Reading a nanobody interface on an HxlR-type domain, one design at a time

The target is an HTH hxlR-type domain-containing protein from Mycobacteriaceae, a family of winged helix-turn-helix proteins that typically regulate transcription. Every structure and every binding outcome described here is computed; none has been measured.

Target sequence: MFVAGRHVRSRPVRDVCALQAVLAIISNKWVPAVFEHLSGATELSYGDLYRRINGASRKMLSATLRNLVRDGLVQRSPRTGPPPQRVYYRLTNLGRSLVDSLDGLHAWADSHVHVIEAARQPRAD

The binder is a nanobody, and residues are numbered sequentially along each chain.

Starting design: QVQLVESGGGVVQPGRSLRLSCAASGSIGSLIAVGWYRQAPGKQRELVASIDVEDDITNYADSVKGRFTISRDNSKNTMYLQMNSLKPEDTAVYYCYAEFEIEDDDDDPDIYVYWGQGTQVTVSS

The predicted pose of the binder on its target:
């Protein structure tokens, strides 16, 4: 490809599929709330999560938890013993590492969002 | 009250097949998941296969994928585990389970688990 008056640098093609998969997980609006509450506890039952997460329907919470379990970020533990028993959820080691990475991203955003906003401002001249 | 009764266990040679059945009686709230766990001597109970009732999505442990198939017959309140190409490491007590969403009069609903008594599967020559 030719660009008049400019040299375009070649760079390695990056595999974006893994990044896109992670971004899709965290873009679900209920995932941050689930992570927040599970981070603050050893484990929580389904009902505990439902009561703590304002605005999520049962269908939305169940689907969110199912996807997090499928992805290995949350561990699901149905209790054994005399009925009634409950199902409990907790972060896996992988889930905790992702939560820690999100904390880092949050800190970066707090420190740099003003730089991004300033760059979007039209220049006077 | 909910009762779950497993059947179909036994002693078989490696490479053979078994079909487990789990018959449910009674009902409370809304059925949301069914499945099988197994427990080998000296080990924790582990998931083998499950069905999410709302969307019929199945889940399998990696160790059984391609060999085991979970299914259910709603007209008979029965679920099945077809176990093909059995290996000595599949030796365990197999427990069926069912999860129900039950509304509490004073609180939002929770998910409760009911277990069967277990059926022994032994794979040896």
């Amino acid at each position: 490809m030719f660009v008049a008056g400019r040299h375009v640098r070649s760079r390695p093609v990056r595999d974006v599929c893994a990044l896109q998969a992670v971004l899709a997980i965290i873009s679900n609006k209920w995932v941050p709330a689930v992570f927040e509450h599970l981070s603050g506890a050893t484990e929580l039952s389904y009902g505990d999560l439902y009561r703590r997460i304002n605005g999520a329907s049962r269908k939305m919470l169940s689907a969110t938890l199912r996807n997090l379990v499928r992805d290995g970020l949350v561990q699901r533990s149905p209790r054994t013993g005399p009925p009634p028993q409950r199902v409990y959820y907790r972060l896996t080691n992988l889930g905790r590492s992702l939560v820690d990475s999100l904390d880092g991203l949050h800190a970066w955003a707090d420190s740099h969002v003003h730089v991004i906003e300033a760059a979007r401002q039209p220049r006077a001249d | 009250q909910v009762q779950l009764v497993e059947s179909g266990g036994g002693v078989v040679q490696p490479g053979r097949s078994l079909r487990l059945s789990c018959a449910a009686s009674g009902s409370i709230g809304s059925l949301i998941a069914v499945g099988w766990y197994r427990q080998a001597p000296g080990k924790q109970r582990e998931l083998v296969a499950s069905i999410d009732v709302e969307d019929d999505i199945t889940n399998y442990a990696d160790s059984v994928k391609g060999r085991f198939t979970i299914s259910r017959d709603n007209s008979k309140n029965t679920m099945y585990l077809q176990m093909n190409s059995l290996k000595p490491e599949d030796t365990a007590v197999y427990y069926c389970y069912a999860e129900f969403e039950i509304e509490d009069d004073d609180d939002d609903p929770d998910i409760y688990v009911y277990w069967g008594q277990g059926t022994q599967v032994t794979v040896s020559s």

The starting design sits on a target surface rich in arginine, and brings many acidic residues to it. In CDR2, the binder's Asp52 and Asp55 pair with the target's Arg66, and Glu54 pairs with Lys59. In CDR3, Glu99 reaches the target's Arg76, Glu101 and Glu103 reach Arg58, and Asp110 reaches Arg86. Nearby, the binder's Pro109, Ile111, Tyr112, Val113 and Tyr114 lie against the target, while framework residues Tyr37, Arg45 and Trp115 cover its Pro78 and Thr80. This design is the first incumbent.

What happens when the binder's Asp110, in CDR3, becomes proline (D110P)?

Result: D110P scores far below the incumbent, which stays. Asp110 had paired with the target's Arg86 and hydrogen-bonded to Ser45 and the backbone of Gly47. The model cannot place Pro110 with confidence. A likely reason is that proline has neither the charge nor the polar side chain to replace those contacts.

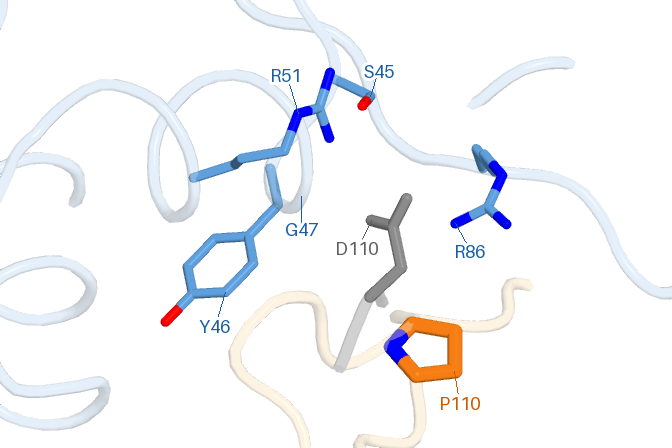
Close-up of D110P, with the old side chain gray, the new one orange and the target's Ser45, Tyr46, Gly47, Arg51 and Arg86 blue. Throughout, dashed lines are the polar contacts of just the one model drawn; the description keeps to bonds found in a majority of the models.

Does the aromatic ring of the binder's Tyr114, in CDR3, matter if asparagine takes its place (Y114N)?

Result: Y114N ranks about level with the incumbent, which is kept. Tyr114 had rested on the target's Pro83, and Asn114 holds no lasting contact there. Elsewhere, Glu54 gains a salt bridge with the target's Arg66 while Glu103 loses its own with Arg58. The loss of the proline contact seems to cost little in the prediction.

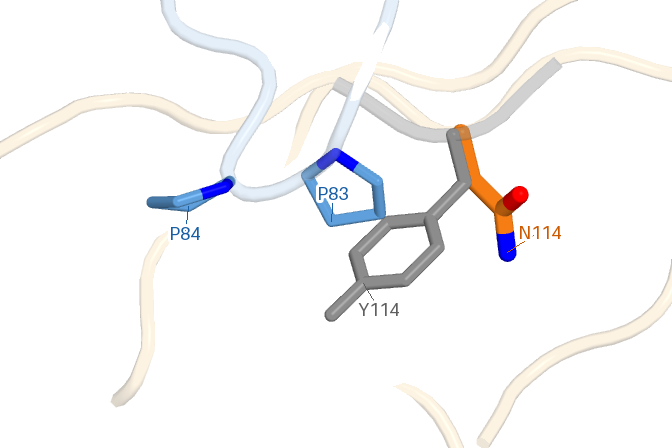
Close-up of Y114N beside the target's Pro83 and Pro84.

Can a large, polar aromatic residue serve at the binder's position 110 (D110Y)?

Result: D110Y is predicted to bind far more weakly than the incumbent, so Asp110 remains. The aspartate's salt bridge with the target's Arg86 and its hydrogen bonds to Ser45 and Gly47 are again missing, and Tyr110 has no reliable placement. Tyrosine can form hydrogen bonds but is bulky and uncharged, which probably makes it a poor substitute.

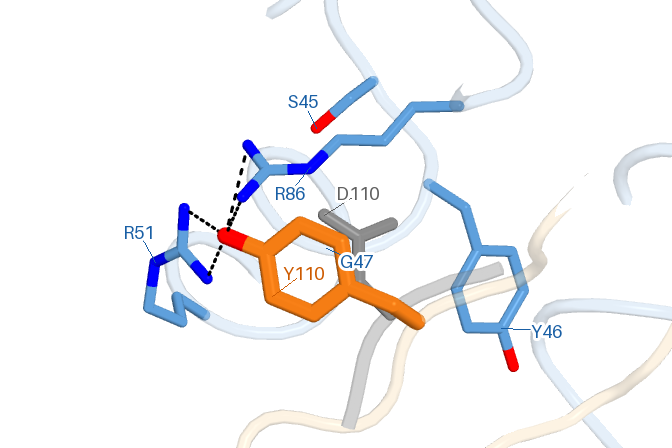
Close-up of D110Y with the target's Ser45, Tyr46, Gly47, Arg51 and Arg86.

What if three binder positions change together: D52E and E54Y in CDR2, and D108S in CDR3?

Result: this design scores much the same as the incumbent, which is retained. Glu52 keeps the salt bridge with the target's Arg66, as its matching charge allows. Tyr54 gives up the pairing with Lys59 but lies over Lys59 and Ser62, and Ser108 hydrogen-bonds to Arg51. Tyr37 and Arg45 lose their contacts with Pro78 and Thr80. The separate effects cannot be told apart.

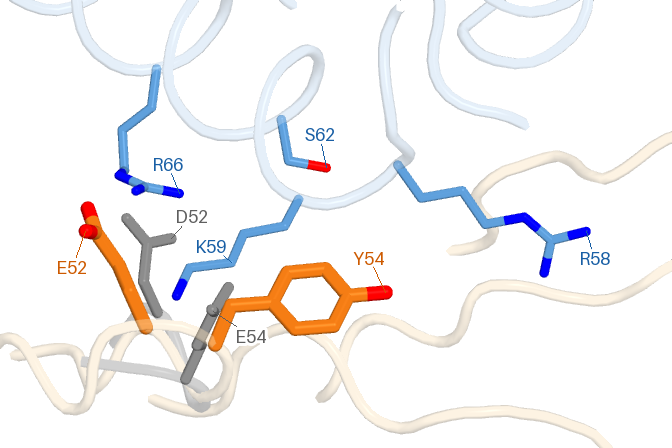
Close-up of E54Y and D52E with the target's Arg58, Lys59, Ser62 and Arg66.

How much does the binder's Pro109, in CDR3, contribute beyond a small side chain (P109A)?

Result: P109A ranks on a par with the incumbent, which stays in place. Pro109 had touched the target's Tyr50 and Arg58; Ala109 keeps only the Arg58 contact. Ile111 gains a backbone hydrogen bond with Val87. The lost contact with Tyr50 appears to matter little here, perhaps because other contacts compensate.

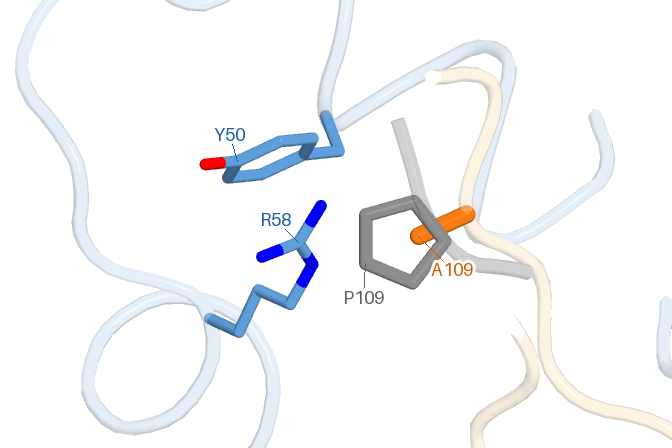
Close-up of P109A with the target's Tyr50 and Arg58.

Would a smaller polar residue do the work of the binder's Tyr112, in CDR3 (Y112N)?

Result: Y112N ranks worse than the incumbent, and Tyr112 is kept. The tyrosine had lain against the target's Pro84 and Arg86 and hydrogen-bonded to Arg86. Asn112 is not confidently placed. Asparagine is polar but lacks a broad aromatic face, which may be why it fails to hold this spot.

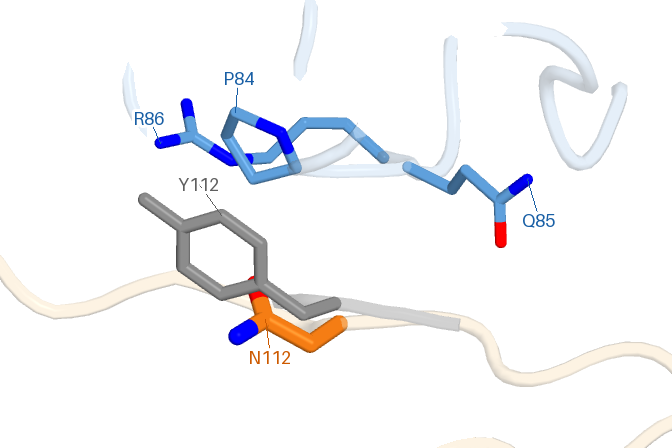
Close-up of Y112N with the target's Pro84, Gln85 and Arg86.

How does the binder fare with D55Y in CDR2 joined by Y97W and Y112Q in CDR3?

Result: the triple change scores far below the incumbent, and none of it is carried forward. Asp55 had a salt bridge with the target's Arg66, Tyr97 made only marginal contact with Arg76, and Tyr112 held Pro84 and Arg86. None of the three replacements has a trustworthy position. Losing both a charge and an aromatic contact may contribute, but the shares cannot be separated.

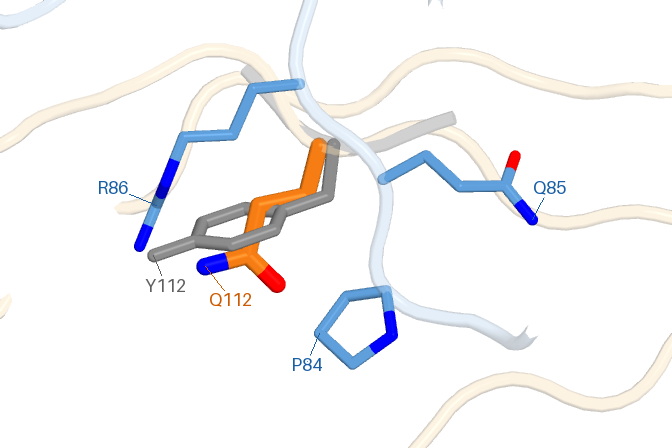
Close-up of Y112Q with the target's Pro84, Gln85 and Arg86.

What does trimming the binder's Val113, in CDR3, down to alanine do (V113A)?

Result: V113A ranks better than the incumbent and becomes the new one. Ala113 loses the valine's contacts with the target's Pro78 and Val87 but keeps the backbone hydrogen bonding with Gln85. In CDR2, Asp52 and Asp55 now pair with Arg70, and Ile57 touches it too. The smaller side chain may let the binder settle differently, though the contacts do not prove it.

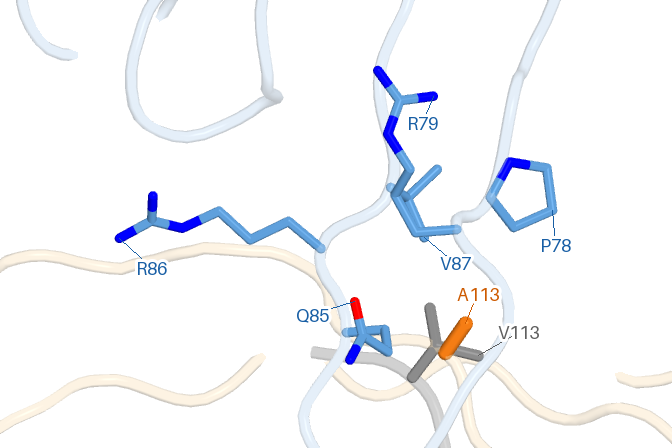
Close-up of V113A with the target's Pro78, Arg79, Gln85, Arg86 and Val87.

With V113A in place, can a flexible, greasy side chain replace the binder's Tyr114 (Y114M)?

Result: Y114M is predicted to bind more weakly than the incumbent and is not kept. Met114 still covers the target's Pro83, so the local contact survives. The losses lie in the framework: Tyr37 leaves Pro78, Arg45 leaves Thr80, and Trp115 drops its hydrogen bond to the backbone of Arg79. Why this change should disturb them is not clear from the contacts.

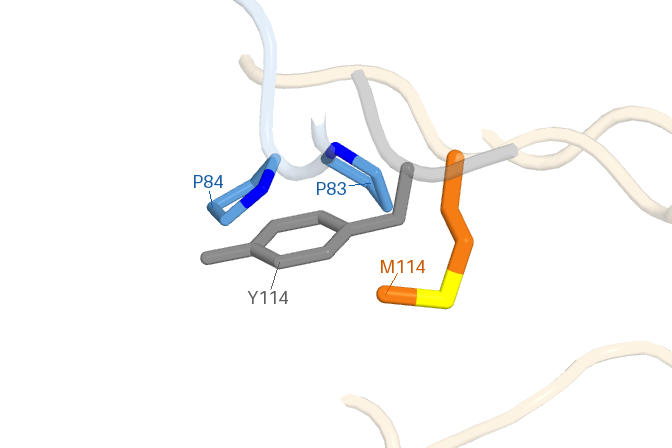
Close-up of Y114M with the target's Pro83 and Pro84.

What follows from A33L in the binder's CDR1 together with D107Y and Y112H in CDR3?

Result: the combination ranks below the incumbent, which is unchanged. Leu33, like Ala33, has only slight contact with the target's Arg76. Tyr107 lacks the salt bridge that Asp107 made with Arg58, and His112 keeps Pro84 but loses Gln85 and Arg86. A lost charge and a smaller ring are plausible contributors, though neither is isolated.

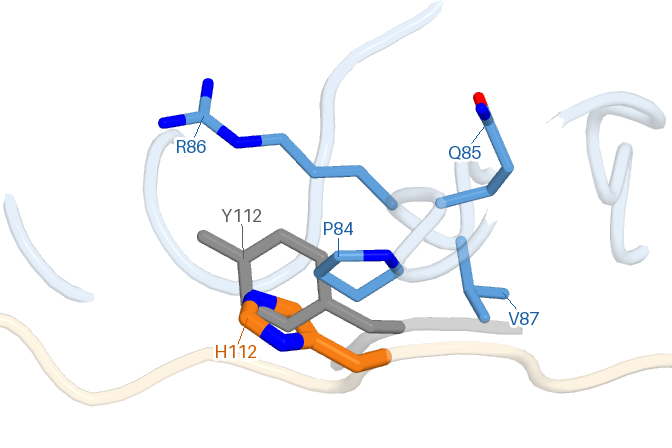
Close-up of Y112H with the target's Pro84, Gln85, Arg86 and Val87.

Can an aromatic ring stand in for the charge of the binder's Asp55, in CDR2 (D55F)?

Result: D55F scores far below the incumbent, and Asp55 stays. The aspartate had paired with the target's Arg66 and Arg70. Phe55 lies against Ala63 and Arg66 instead, so it makes contact but forms no salt bridge. The loss of negative charge beside two arginines is the likely cause.

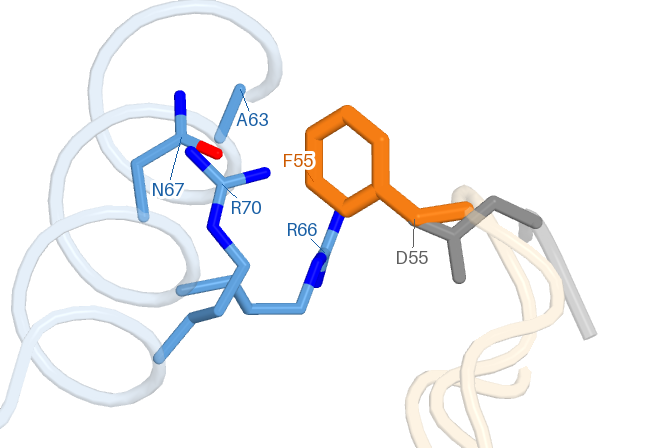
Close-up of D55F with the target's Ala63, Arg66, Asn67 and Arg70.

What if the binder's Pro109 becomes a branched, greasy isoleucine (P109I)?

Result: P109I scores above the incumbent and takes its place, alongside V113A. Ile109 keeps the contacts with the target's Tyr50 and Arg58, loses Tyr46, and gains a hydrogen bond from its own backbone to Arg51. Salt bridges nearby also shift, with some gained and others lost. A greasy side chain suits the Tyr50 surface, which may help.

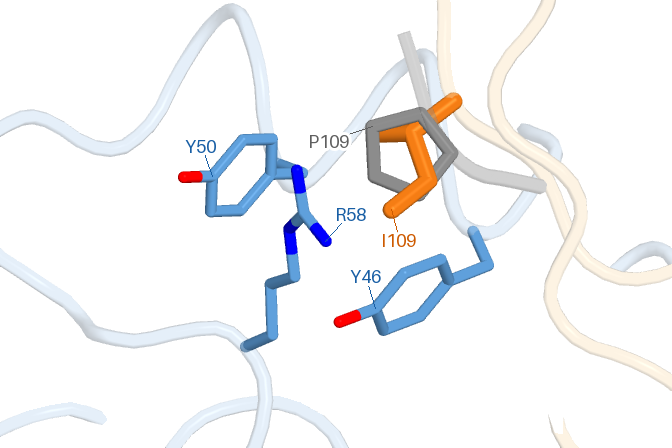
Close-up of P109I with the target's Tyr46, Tyr50 and Arg58.

How do D52E in CDR2 and I111L and A113M in CDR3 behave together?

Result: this design ranks worse than the incumbent, so all three changes are dropped. Glu52 touches the target's Arg66 but loses the salt bridges Asp52 made with Arg66 and Arg70. Leu111 preserves the contacts of Ile111. Met113 regains Pro78 and Val87, yet Trp115 loses Pro78 and the backbone of Arg79. The bulk at 113 may crowd the tryptophan, but the blame cannot be assigned.

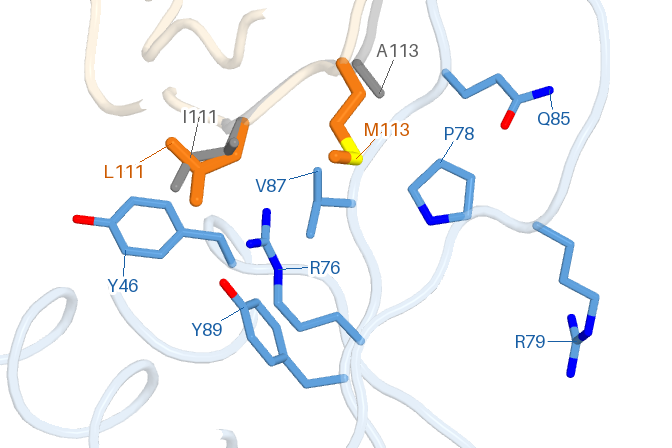
Close-up of I111L and A113M with the target's Tyr46, Arg76, Pro78, Arg79, Gln85, Val87 and Tyr89.

What becomes of the binder with three new tyrosines: D55Y in CDR2, and D110Y and I111Y in CDR3?

Result: it is predicted to bind far more weakly than the incumbent, which holds. The binder adopts a different pose. Tyr55 makes no stable contact, Tyr110 hydrogen-bonds to the target's Arg86 without a salt bridge, and Tyr111 moves onto Arg76, Arg79 and Val87. Removing two negative charges from an arginine-rich site probably hurts, though the role of each change stays unknown.

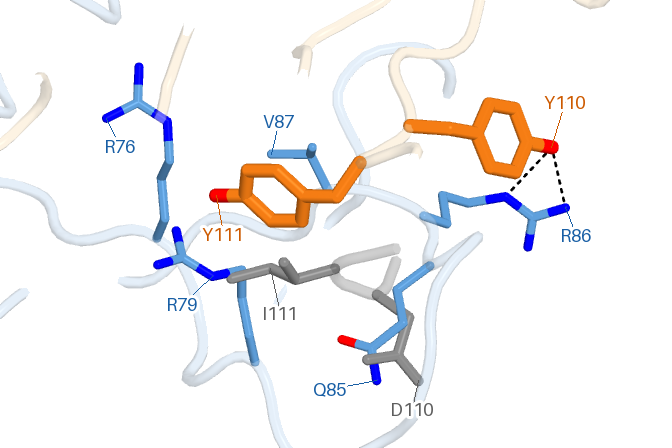
Close-up of I111Y and D110Y, the old binder laid onto the new pose, with the target's Arg76, Arg79, Gln85, Arg86 and Val87.

Do I32L in CDR1, I57F in CDR2 and E101L in CDR3 add up to a different ranking?

Result: together they rank better, and the incumbent now carries all three as well as V113A and P109I. Leu32 has no steady contact. Phe57 stays against the target's Arg70, as Ile57 did. Glu101 had hydrogen-bonded to Tyr46, while Leu101 lies against it. Greasy contact with that ring may help, but the gain belongs to the set.

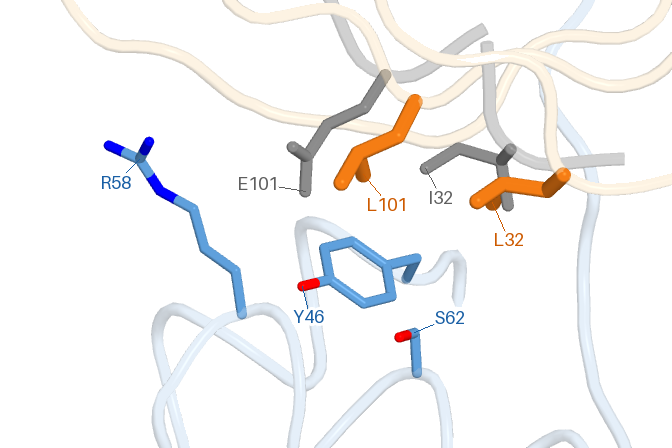
Close-up of E101L and I32L with the target's Tyr46, Arg58 and Ser62.

What if the binder's position 109 returns to proline (I109P), with I28L and A33N in CDR1?

Result: the design scores level with the incumbent, which is not replaced. Pro109 touches the target's Tyr46, Tyr50 and Arg58, just as Ile109 did. Leu28 makes no steady contact, and Asn33 only grazes Arg76. With the contacts at 109 unchanged, isoleucine's advantage looks less certain in this setting.

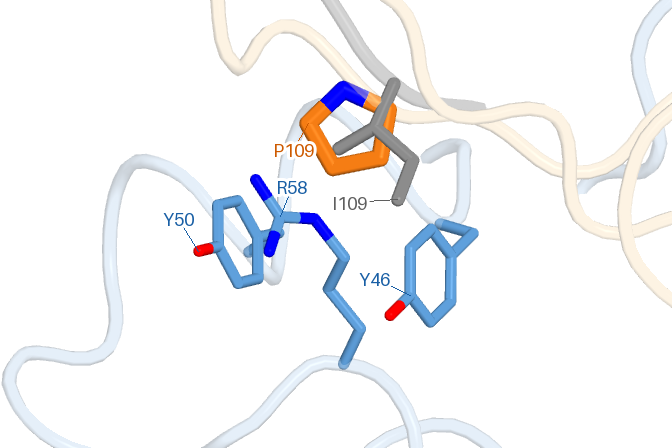
Close-up of I109P with the target's Tyr46, Tyr50 and Arg58.

And what does A33N, in the binder's CDR1, do alone?

Result: A33N is predicted to bind about as tightly as the incumbent, which stands. Both alanine and asparagine make only faint contact with the target's Arg76. A position so lightly engaged probably has little influence on the prediction.

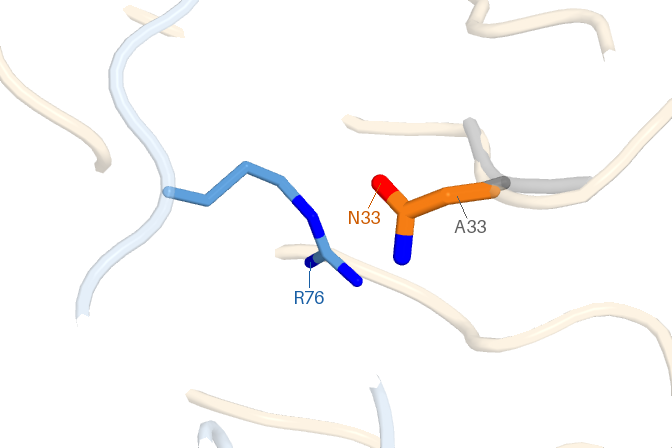
Close-up of A33N with the target's Arg76.

The best design overall is therefore the one carrying I32L, I57F, E101L, P109I and V113A, and it ranks far better than the starting design.

Final design: QVQLVESGGGVVQPGRSLRLSCAASGSIGSLLAVGWYRQAPGKQRELVASIDVEDDFTNYADSVKGRFTISRDNSKNTMYLQMNSLKPEDTAVYYCYAEFLIEDDDDDIDIYAYWGQGTQVTVSS

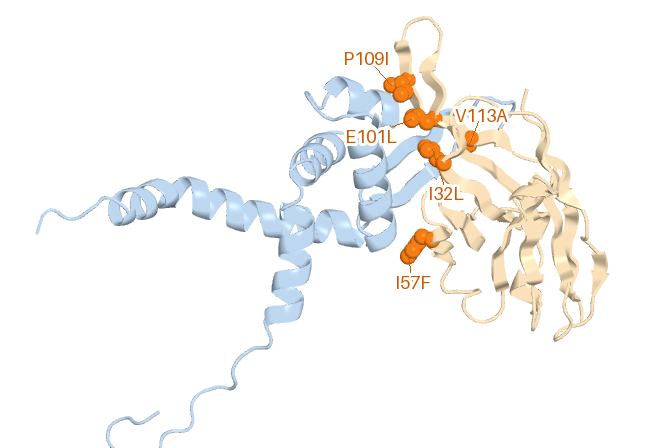
The whole final complex, with the target pale blue, the binder pale orange and the side chains that differ from the start shown as orange spheres.

What does this target want from a binder? The predictions favor negative charge placed against its arginines. The clearest case is position 110, where aspartate meets Arg86, Ser45 and Gly47; proline and tyrosine each fail badly there alone. Position 55 also favors aspartate, facing Arg66 and Arg70: phenylalanine alone is far worse, and both sets containing tyrosine do poorly. Position 52 pairs with the same arginines, but glutamate there was tried only in company, with mixed results.

Position 112 favors tyrosine, lying against Pro84 and Arg86. Asparagine alone is worse, and the sets with glutamine or histidine also lose ground. Position 113 favors a small side chain that keeps its backbone hydrogen bonding with Gln85: alanine beats valine, while methionine appears only in a losing set.

Other positions are looser. At 109, proline and alanine rank alike, and isoleucine gains in one setting without a clear edge in another. At 114, asparagine is tolerated but methionine is not favored. Leucine at 101, against Tyr46, belongs to a winning set but is untested alone, and position 33 seems nearly indifferent. The main things to avoid are trading away the aspartates at 110 and 55, and losing the tyrosine at 112.